# Side-chain requirements of a minibinder against coenzyme PQQ synthesis protein D

The site on coenzyme PQQ synthesis protein D from Actinomycetes posed a mixed chemical problem: a binder had to satisfy the backbone hydrogen-bonding groups of an exposed strand, cover aliphatic and aromatic side chains, and accommodate the charged residues beside them.

Target sequence: MKLRADDLTWREIDSELVVLDLRSSTYLTTNASATFLMKQLAVEKSAAELTDALMNQFAISQTDAERDVRAFVDDLDRRGLLVHS

Starting 69-residue minibinder: MIFEFKKSELEGASTPDEIAAKLKKILDKQFDDYVKNNKVPPEQAEKDYRRLARKFEVLVDILYEELNQ

Predicted structure:
């Protein structure tokens, strides 16, 4: 999975993002962990790769990282921001 | 935490002050819901609001530029 390449742009402010989805004319803000995961998805990643990256960056358990990644992916899918291969 | 709004919610605003007023109402409501739904302690809520306020300033500038193109 990766972020949609078309009609999506963002800016970083204080290690958080302001994201513009041009297709829906929607503005989003993200927290630190969501920002990190969105940056990972600039290229193709698996859920396992996202989980490992989150664990390493934030020093959290695999169970907590898996839960956070699932919630994040589900949220971005609901918003149409992900492309699945 | 993720805050969200549509560009159409700012229709009728053309100056930075008008954009700021409309955006503030939108984001303050979402922030209040966030605090209530997550039972955020007051000290953490203050920190989170300060972070939102910094993003708010950048959002107003971006929206002003887009609406005046």
């Amino acid at each position: 999975m990766k972020l949609r390449a078309d009609d999506l742009t963002w800016r970083e402010i204080d290690s958080e993002l302001v994201v513009l989805d041009l297709r829906s004319s929607t503005y989003l803000t993200t927290n630190a962990s969501a920002t990190f995961l969105m940056k990972q998805l600039a290229v193709e990643k698996s859920a396992a790769e996202l989980t490992d990256a989150l664990m390493n960056q934030f020093a959290i358990s695999q169970t907590d990282a898996e839960r956070d990644v699932r919630a994040f992916v589900d949220d971005l899918d609901r918003r149409g921001l992900l492309v699945h291969s | 935490m993720i805050f969200e709004f549509k560009k159409s919610e700012l229709e009728g605003a053309s100056t930075p002050d008008e954009i700021a007023a409309k955006l503030k109402k939108i984001l303050d409501k979402q922030f209040d819901d966030y605090v209530k739904n997550n039972k955020v302690p007051p000290e953490q809520a203050e920190k989170d609001y300060r972070r939102l306020a910094r993003k708010f300033e950048v959002l107003v500038d971006i929206l002003y530029e887009e609406l005046n193109q």

All structures and binding changes were computed rather than measured, and reflect a model's assessment of each variant's interface.

In the starting complex, the binder's first strand and the following loop paired with target residues Ser25 to Thr29. Its second helix lay across target Ile13, Val18 and Tyr27 and formed salt bridges with target Asp14 and Glu16. Each mutant was made from, and compared with, the best design so far, termed the incumbent. Mutations always refer to the binder.

(1) For the binder carrying p.Lys55Ala, predicted association with the target was disfavored relative to the incumbent. Lys55, in the second helix, had rested against target Ile13, Val18 and Thr29 and formed a salt bridge with Glu16. Alanine offers neither the reach nor the charge, which probably explains the loss, although the mutant could not be placed reliably.

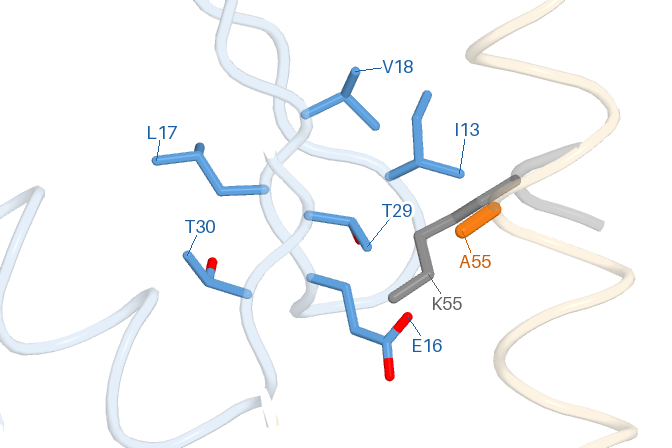
The p.Lys55Ala site, with the old side chain in gray, the new one in orange, and target residues including Ile13, Glu16, Val18 and Thr29 in blue. These views use one predicted model apiece and draw its polar contacts as dashes; some don't hold up in repeat predictions, and the text doesn't count them.

(2) When p.Phe3Leu was tried, modelled binding rose sharply, and the mutant became the incumbent. This strand position kept its backbone pairing with target Thr29 but lost a further hydrogen bond to that residue. Binder Met1 gained contact with target Asn31, and binder Ile2 with target Phe72, while packing against target Leu28 and Val18 was reduced. The benefit may have come from a resettling of the binder's N-terminus.

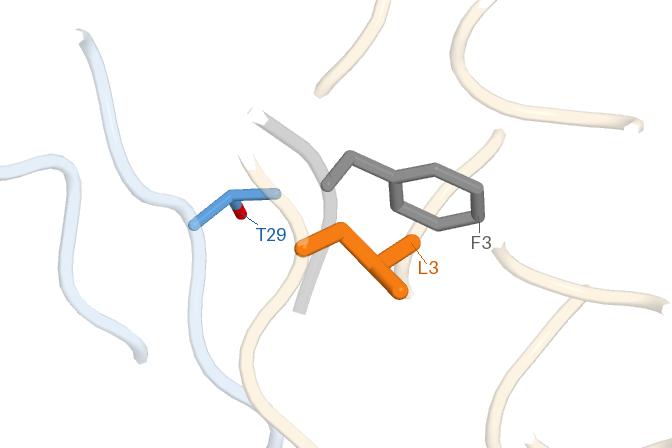
The p.Phe3Leu site beside target Thr29.

(3) With p.Val58Ile in place, predicted binding was much weaker than for the incumbent. Val58, in the second helix, had packed against target Ile13. No dependable arrangement emerged for the mutant, so crowding by the extra carbon remained only a plausible explanation.

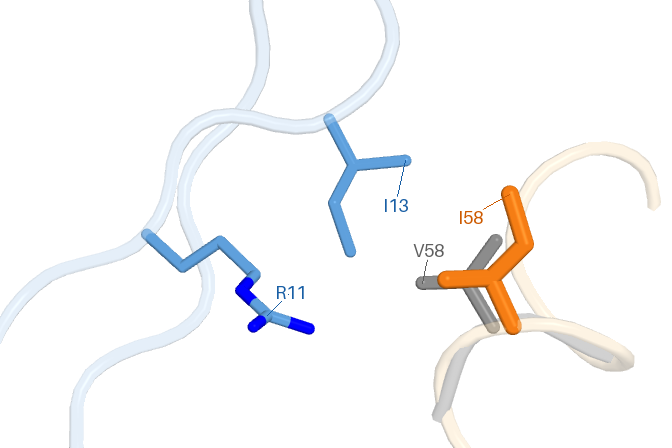
The p.Val58Ile mutant laid onto the earlier design's pose, with target Arg11 and Ile13.

(4) The p.Glu4Gly mutant was predicted to bind more avidly than the incumbent and replaced it. Glu4, in the strand, had contacted target Thr26 and formed a salt bridge with Arg79, whereas glycine only grazed target Tyr27, Leu28 and Arg79. Binder Lys6 also lost its hydrogen bond to target Thr26. These contact changes did not explain the improvement.

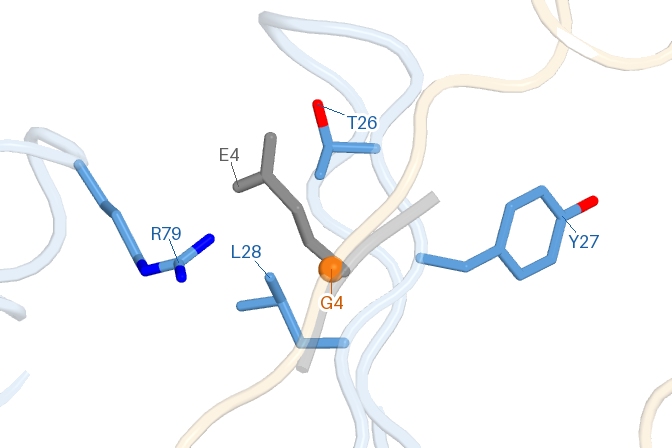
The p.Glu4Gly site with target Thr26, Tyr27, Leu28 and Arg79.

(5) For the binder carrying the reversion p.Leu3Phe, computed association was favored over the incumbent. Backbone pairing with target Thr29 persisted. Binder Ile2 exchanged contacts with target Leu76 and Arg79 for one with Ala34, and binder Arg51 lost a salt bridge to target Asp14. Leucine had been preferred beside Glu4, so the better residue at position 3 apparently depended on its neighbor. This mutant was carried forward, leaving p.Glu4Gly as the only difference from the start.

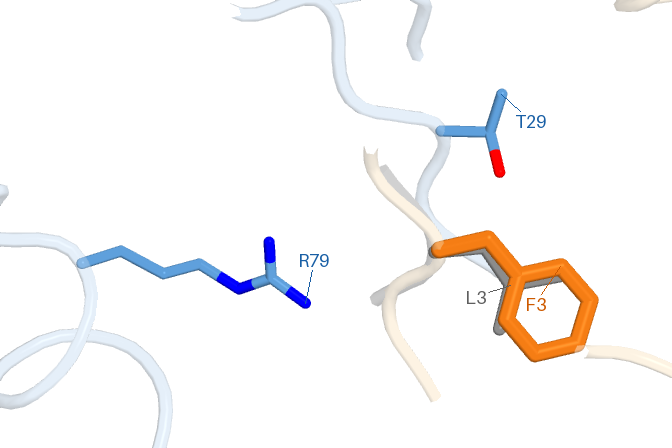
The p.Leu3Phe site with target Thr29 and Arg79.

(6) On introducing p.Leu59Phe, modelled binding dropped. Leu59, in the second helix, had covered target Val18 and Tyr27, and the ring extended this footprint to Leu28 and Thr29. Binder Phe3 also gained contact with target Thr29, but binder Ile2 left target Ala34. The added bulk may have disturbed the seating of the binder's strand.

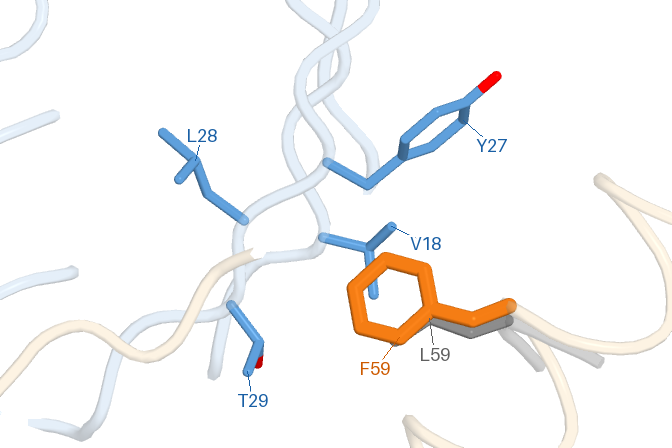
The p.Leu59Phe site with target Val18, Tyr27, Leu28 and Thr29.

(7) With p.Phe3Leu/p.Lys7Arg in place, predicted binding was weaker than for the incumbent. Leu3 kept the backbone bond to target Thr29, and Arg7, in the loop, reproduced lysine's contacts with target Ser25 and Tyr27. Binder Ile2 shifted from target Ala34 back to Leu76 and Arg79, and the second helix lost some packing against target Val18 and Tyr27 while gaining a hydrogen bond to Thr29. Leucine had already been the poorer partner for Gly4, so the loss could not be assigned to arginine.

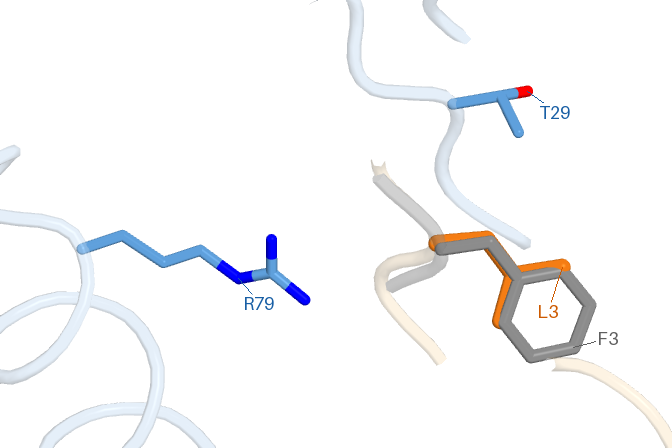
The p.Phe3Leu mutation with target Thr29 and Arg79.

(8) The p.Phe5His mutant was expected to bind far less avidly than the incumbent. Phe5, in the strand, had both paired with the backbone of target Tyr27 and packed against that residue. The mutant's position on the target was uncertain, but a smaller, more polar ring plausibly suited this hydrophobic contact poorly.

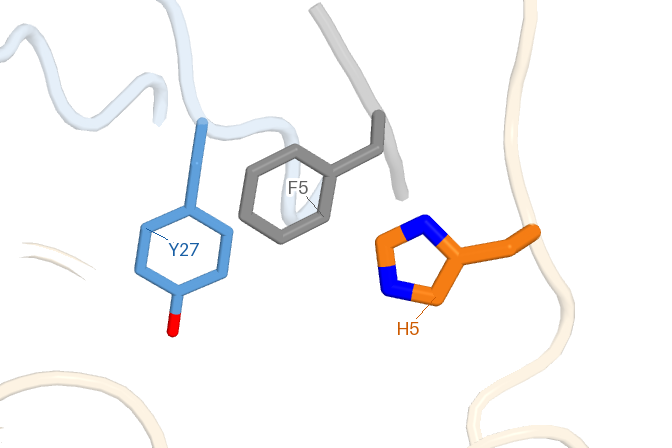
The p.Phe5His mutant superimposed on the earlier design's pose, with target Tyr27.

(9) For the binder carrying p.Lys55Tyr, predicted association was strongly disfavored relative to the incumbent. Lysine had paired with target Glu16 while lying against Val18 and Thr29, and tyrosine yielded no trustworthy pose. Losses with both a small and a large neutral residue suggested a need for a slender chain ending in a positive charge.

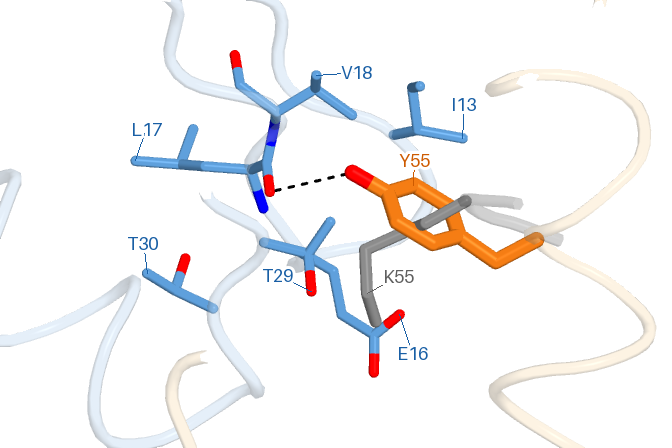
The p.Lys55Tyr site with target residues including Ile13, Glu16, Val18 and Thr29.

(10) When p.Arg54His was tried, modelled binding fell steeply. The salt bridge from this second-helix position to target Asp14 gave way to a hydrogen bond. Histidine is shorter than arginine and mostly uncharged at neutral pH, so it was probably a poorer partner for the carboxylate.

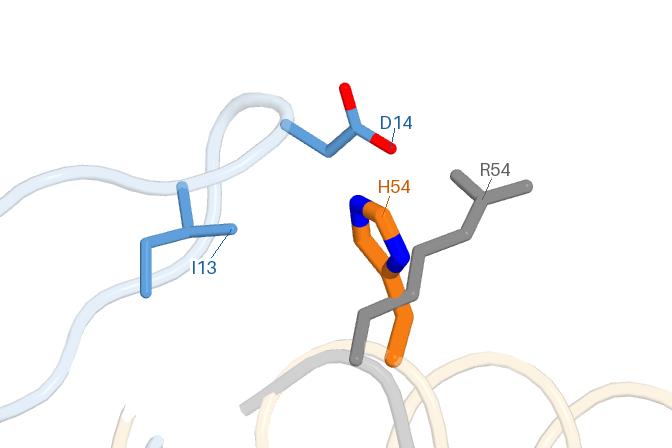
The p.Arg54His site with target Ile13 and Asp14.

(11) With p.Arg54Lys/p.Phe56Met in place, predicted binding was stronger than for the incumbent, and both second-helix mutations were carried forward. Lys54 preserved the salt bridge to target Asp14, while position 56 had no persistent target contact before or after. Binder Lys55 gained a hydrogen bond to the backbone of target Thr30, and binder Ile62 reached target Leu20. The helix may have settled more favorably, but neither mutation was tested alone.

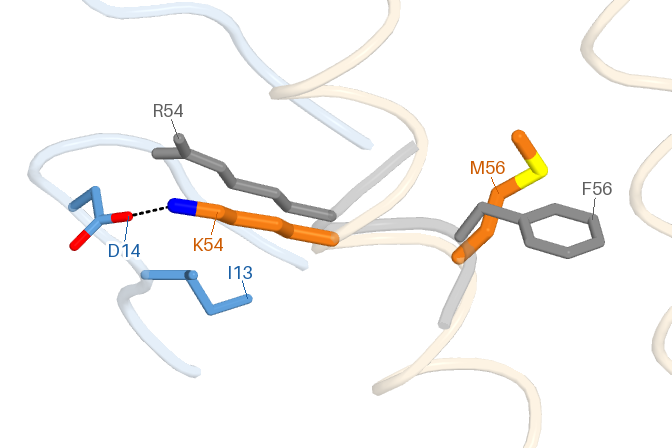
The p.Arg54Lys/p.Phe56Met sites with target Ile13 and Asp14.

(12) The p.Leu27Phe mutant was predicted to bind about as well as the incumbent and was not retained. Binder Leu27, in the first helix, had made no lasting contact with the target, whereas phenylalanine reached target Thr29. The larger side chain appeared to be accommodated without benefit.

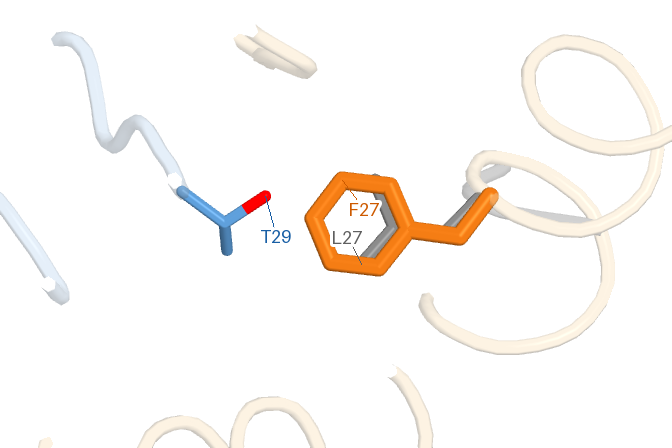
The p.Leu27Phe site beside target Thr29.

(13) For the binder carrying p.Ile2Val/p.Glu66Lys, computed association was disfavored relative to the incumbent. In the strand, the shorter valine still met target Leu28 and Phe72 but no longer Ala34. Near the end of the second helix, Lys66 lost glutamate's hydrogen bond to target Tyr27 and only brushed that residue and Leu20. Either loss could have contributed.

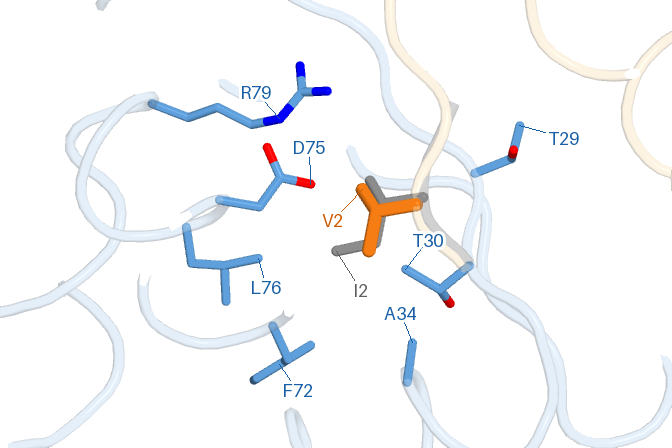
The p.Ile2Val mutation with target residues including Thr30, Ala34, Phe72 and Leu76.

(14) When p.Leu59Phe was tried again, now alongside Lys54 and Met56, modelled binding dropped. The ring again added target Leu28 and Thr29 to leucine's contacts, and binder Ile2 again left target Ala34. The recently acquired contacts with target Thr30 and Leu20 also disappeared, consistent with a bulky residue unsettling both the binder's strand and its helix.

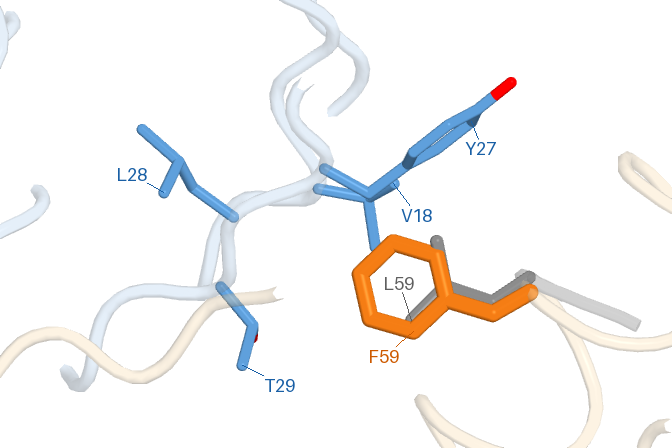
The p.Leu59Phe mutation among target Val18, Tyr27, Leu28 and Thr29.

(15) With p.Ile2Trp in place, predicted binding was much weaker than for the incumbent. Tryptophan kept isoleucine's contacts with target Leu28 and Phe72, lost Ala34, added Thr30, Met38 and Leu76, and both touched and hydrogen-bonded to Asp75. The broader footprint did not account for so large a decline, although the indole may have fitted poorly between the target's strand and helices.

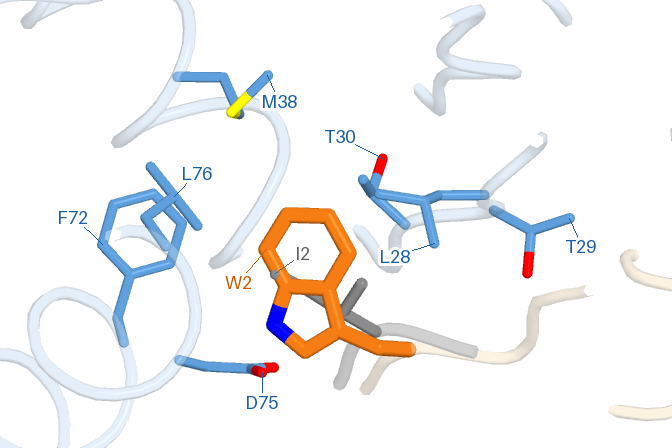
The p.Ile2Trp site with target residues including Leu28, Met38, Phe72 and Asp75.

(16) The p.Arg51Ala mutant was expected to bind about as well as the incumbent, which stayed in place. Arg51, in the second helix, had leaned against target Glu16 without forming a salt bridge in the incumbent, and alanine scarcely reached it. Binder Lys55 added packing against target Glu16, perhaps compensating, while binder Ile2 traded target Ala34 for Thr30. Loss of the Ala34 contact was therefore not always accompanied by a penalty.

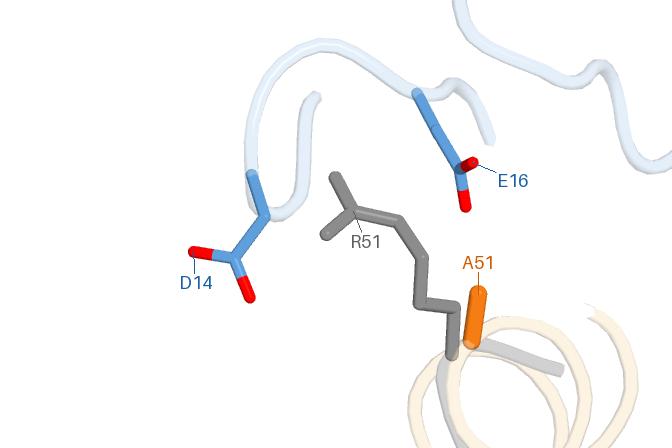
The p.Arg51Ala site with target Asp14 and Glu16.

(17) For the binder carrying p.Leu59Phe/p.Leu63Val, predicted association was disfavored relative to the incumbent. Phe59 again spread onto target Leu28 and Thr29, and Val63, one helical turn away, kept leucine's contact with target Tyr27. Binder Lys55 gained contact with target Ile13 but lost its bond to Thr30, and binder Ile2 left target Ala34. A smaller neighbor evidently did not make phenylalanine acceptable at position 59.

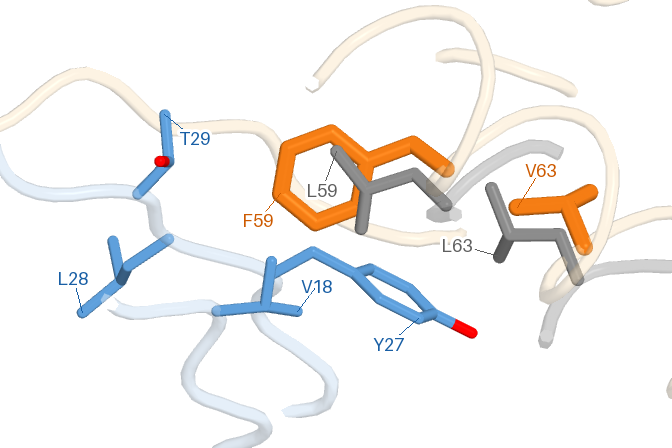
The p.Leu59Phe/p.Leu63Val sites with target Val18, Tyr27, Leu28 and Thr29.

(18) On introducing p.Leu63Met, modelled binding held steady, and the incumbent was kept. Methionine lay against target Tyr27 as leucine had. Binder Glu66 gained packing against that tyrosine as binder Lys7 lost it, and binder Lys55 gave up its bond to target Thr30. A flexible hydrophobic side chain of similar size seemed an adequate substitute.

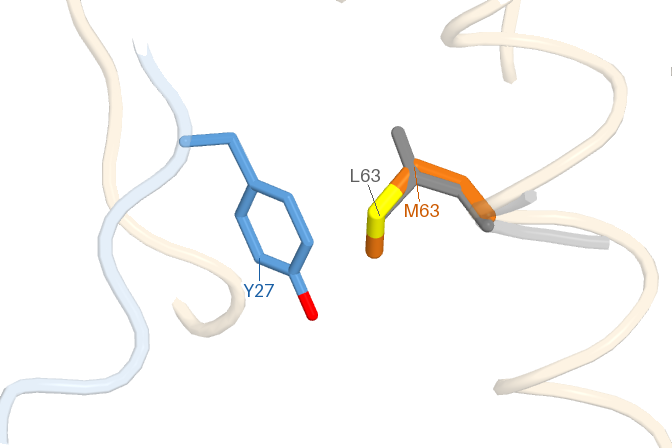
The p.Leu63Met site beside target Tyr27.

(19) With p.Phe5Trp in place, predicted binding was much weaker than for the incumbent. Tryptophan retained the backbone pairing and packing with target Tyr27 and also reached Thr29. Binder Ile2 moved from target Ala34 to Thr30 and Arg79, binder Lys54 lost its salt bridge to target Asp14, and binder Lys55 left target Val18. The larger ring may have displaced the helix. Together with the histidine result, this suggested that both size and polarity mattered at position 5.

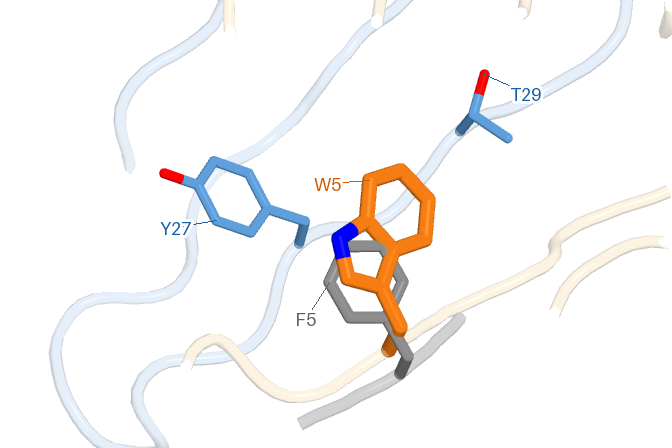
The p.Phe5Trp site with target Tyr27 and Thr29.

The best design overall was mutant 11, which carried p.Glu4Gly/p.Arg54Lys/p.Phe56Met relative to the start. It was predicted to bind far better than the starting design, and its interface was modelled with confidence.

Final sequence: MIFGFKKSELEGASTPDEIAAKLKKILDKQFDDYVKNNKVPPEQAEKDYRRLAKKMEVLVDILYEELNQ

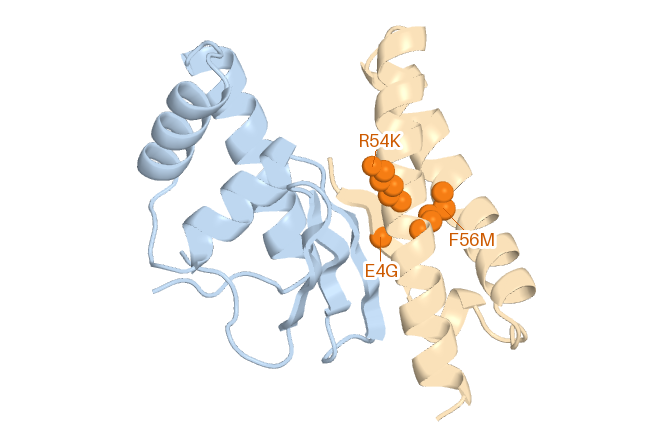
The whole final complex, with the target in pale blue, the binder in pale orange, and side chains that differ from the start as orange spheres.

Taken together, the predictions favored a binder whose N-terminal segment paired with the target backbone, through binder residues 1, 3, 5 and 7 opposite target Asn31, Thr29, Tyr27 and Ser25. The preferred side chains were isoleucine at position 2, against target Leu28, Ala34 and Phe72, and phenylalanine at position 5, against target Tyr27. Position 4 did not need its salt bridge, and with glycine there, phenylalanine was favored over leucine at position 3.

On the binder's second helix, the predictions favored positive charges at positions 54 and 55, facing target Asp14 and Glu16, followed by moderately sized aliphatic residues: Val58 against target Ile13, and Leu59 against target Val18 and Tyr27. Binder Ile62 and Glu66 completed this face, although neither was varied alone. Position 51 tolerated alanine, and position 63 tolerated methionine. The changes to avoid, according to the predictions, were neutral replacements at 54 or 55, histidine at 5, and added bulk at 2, 5, 58 or 59, even where the larger residue touched more of the target.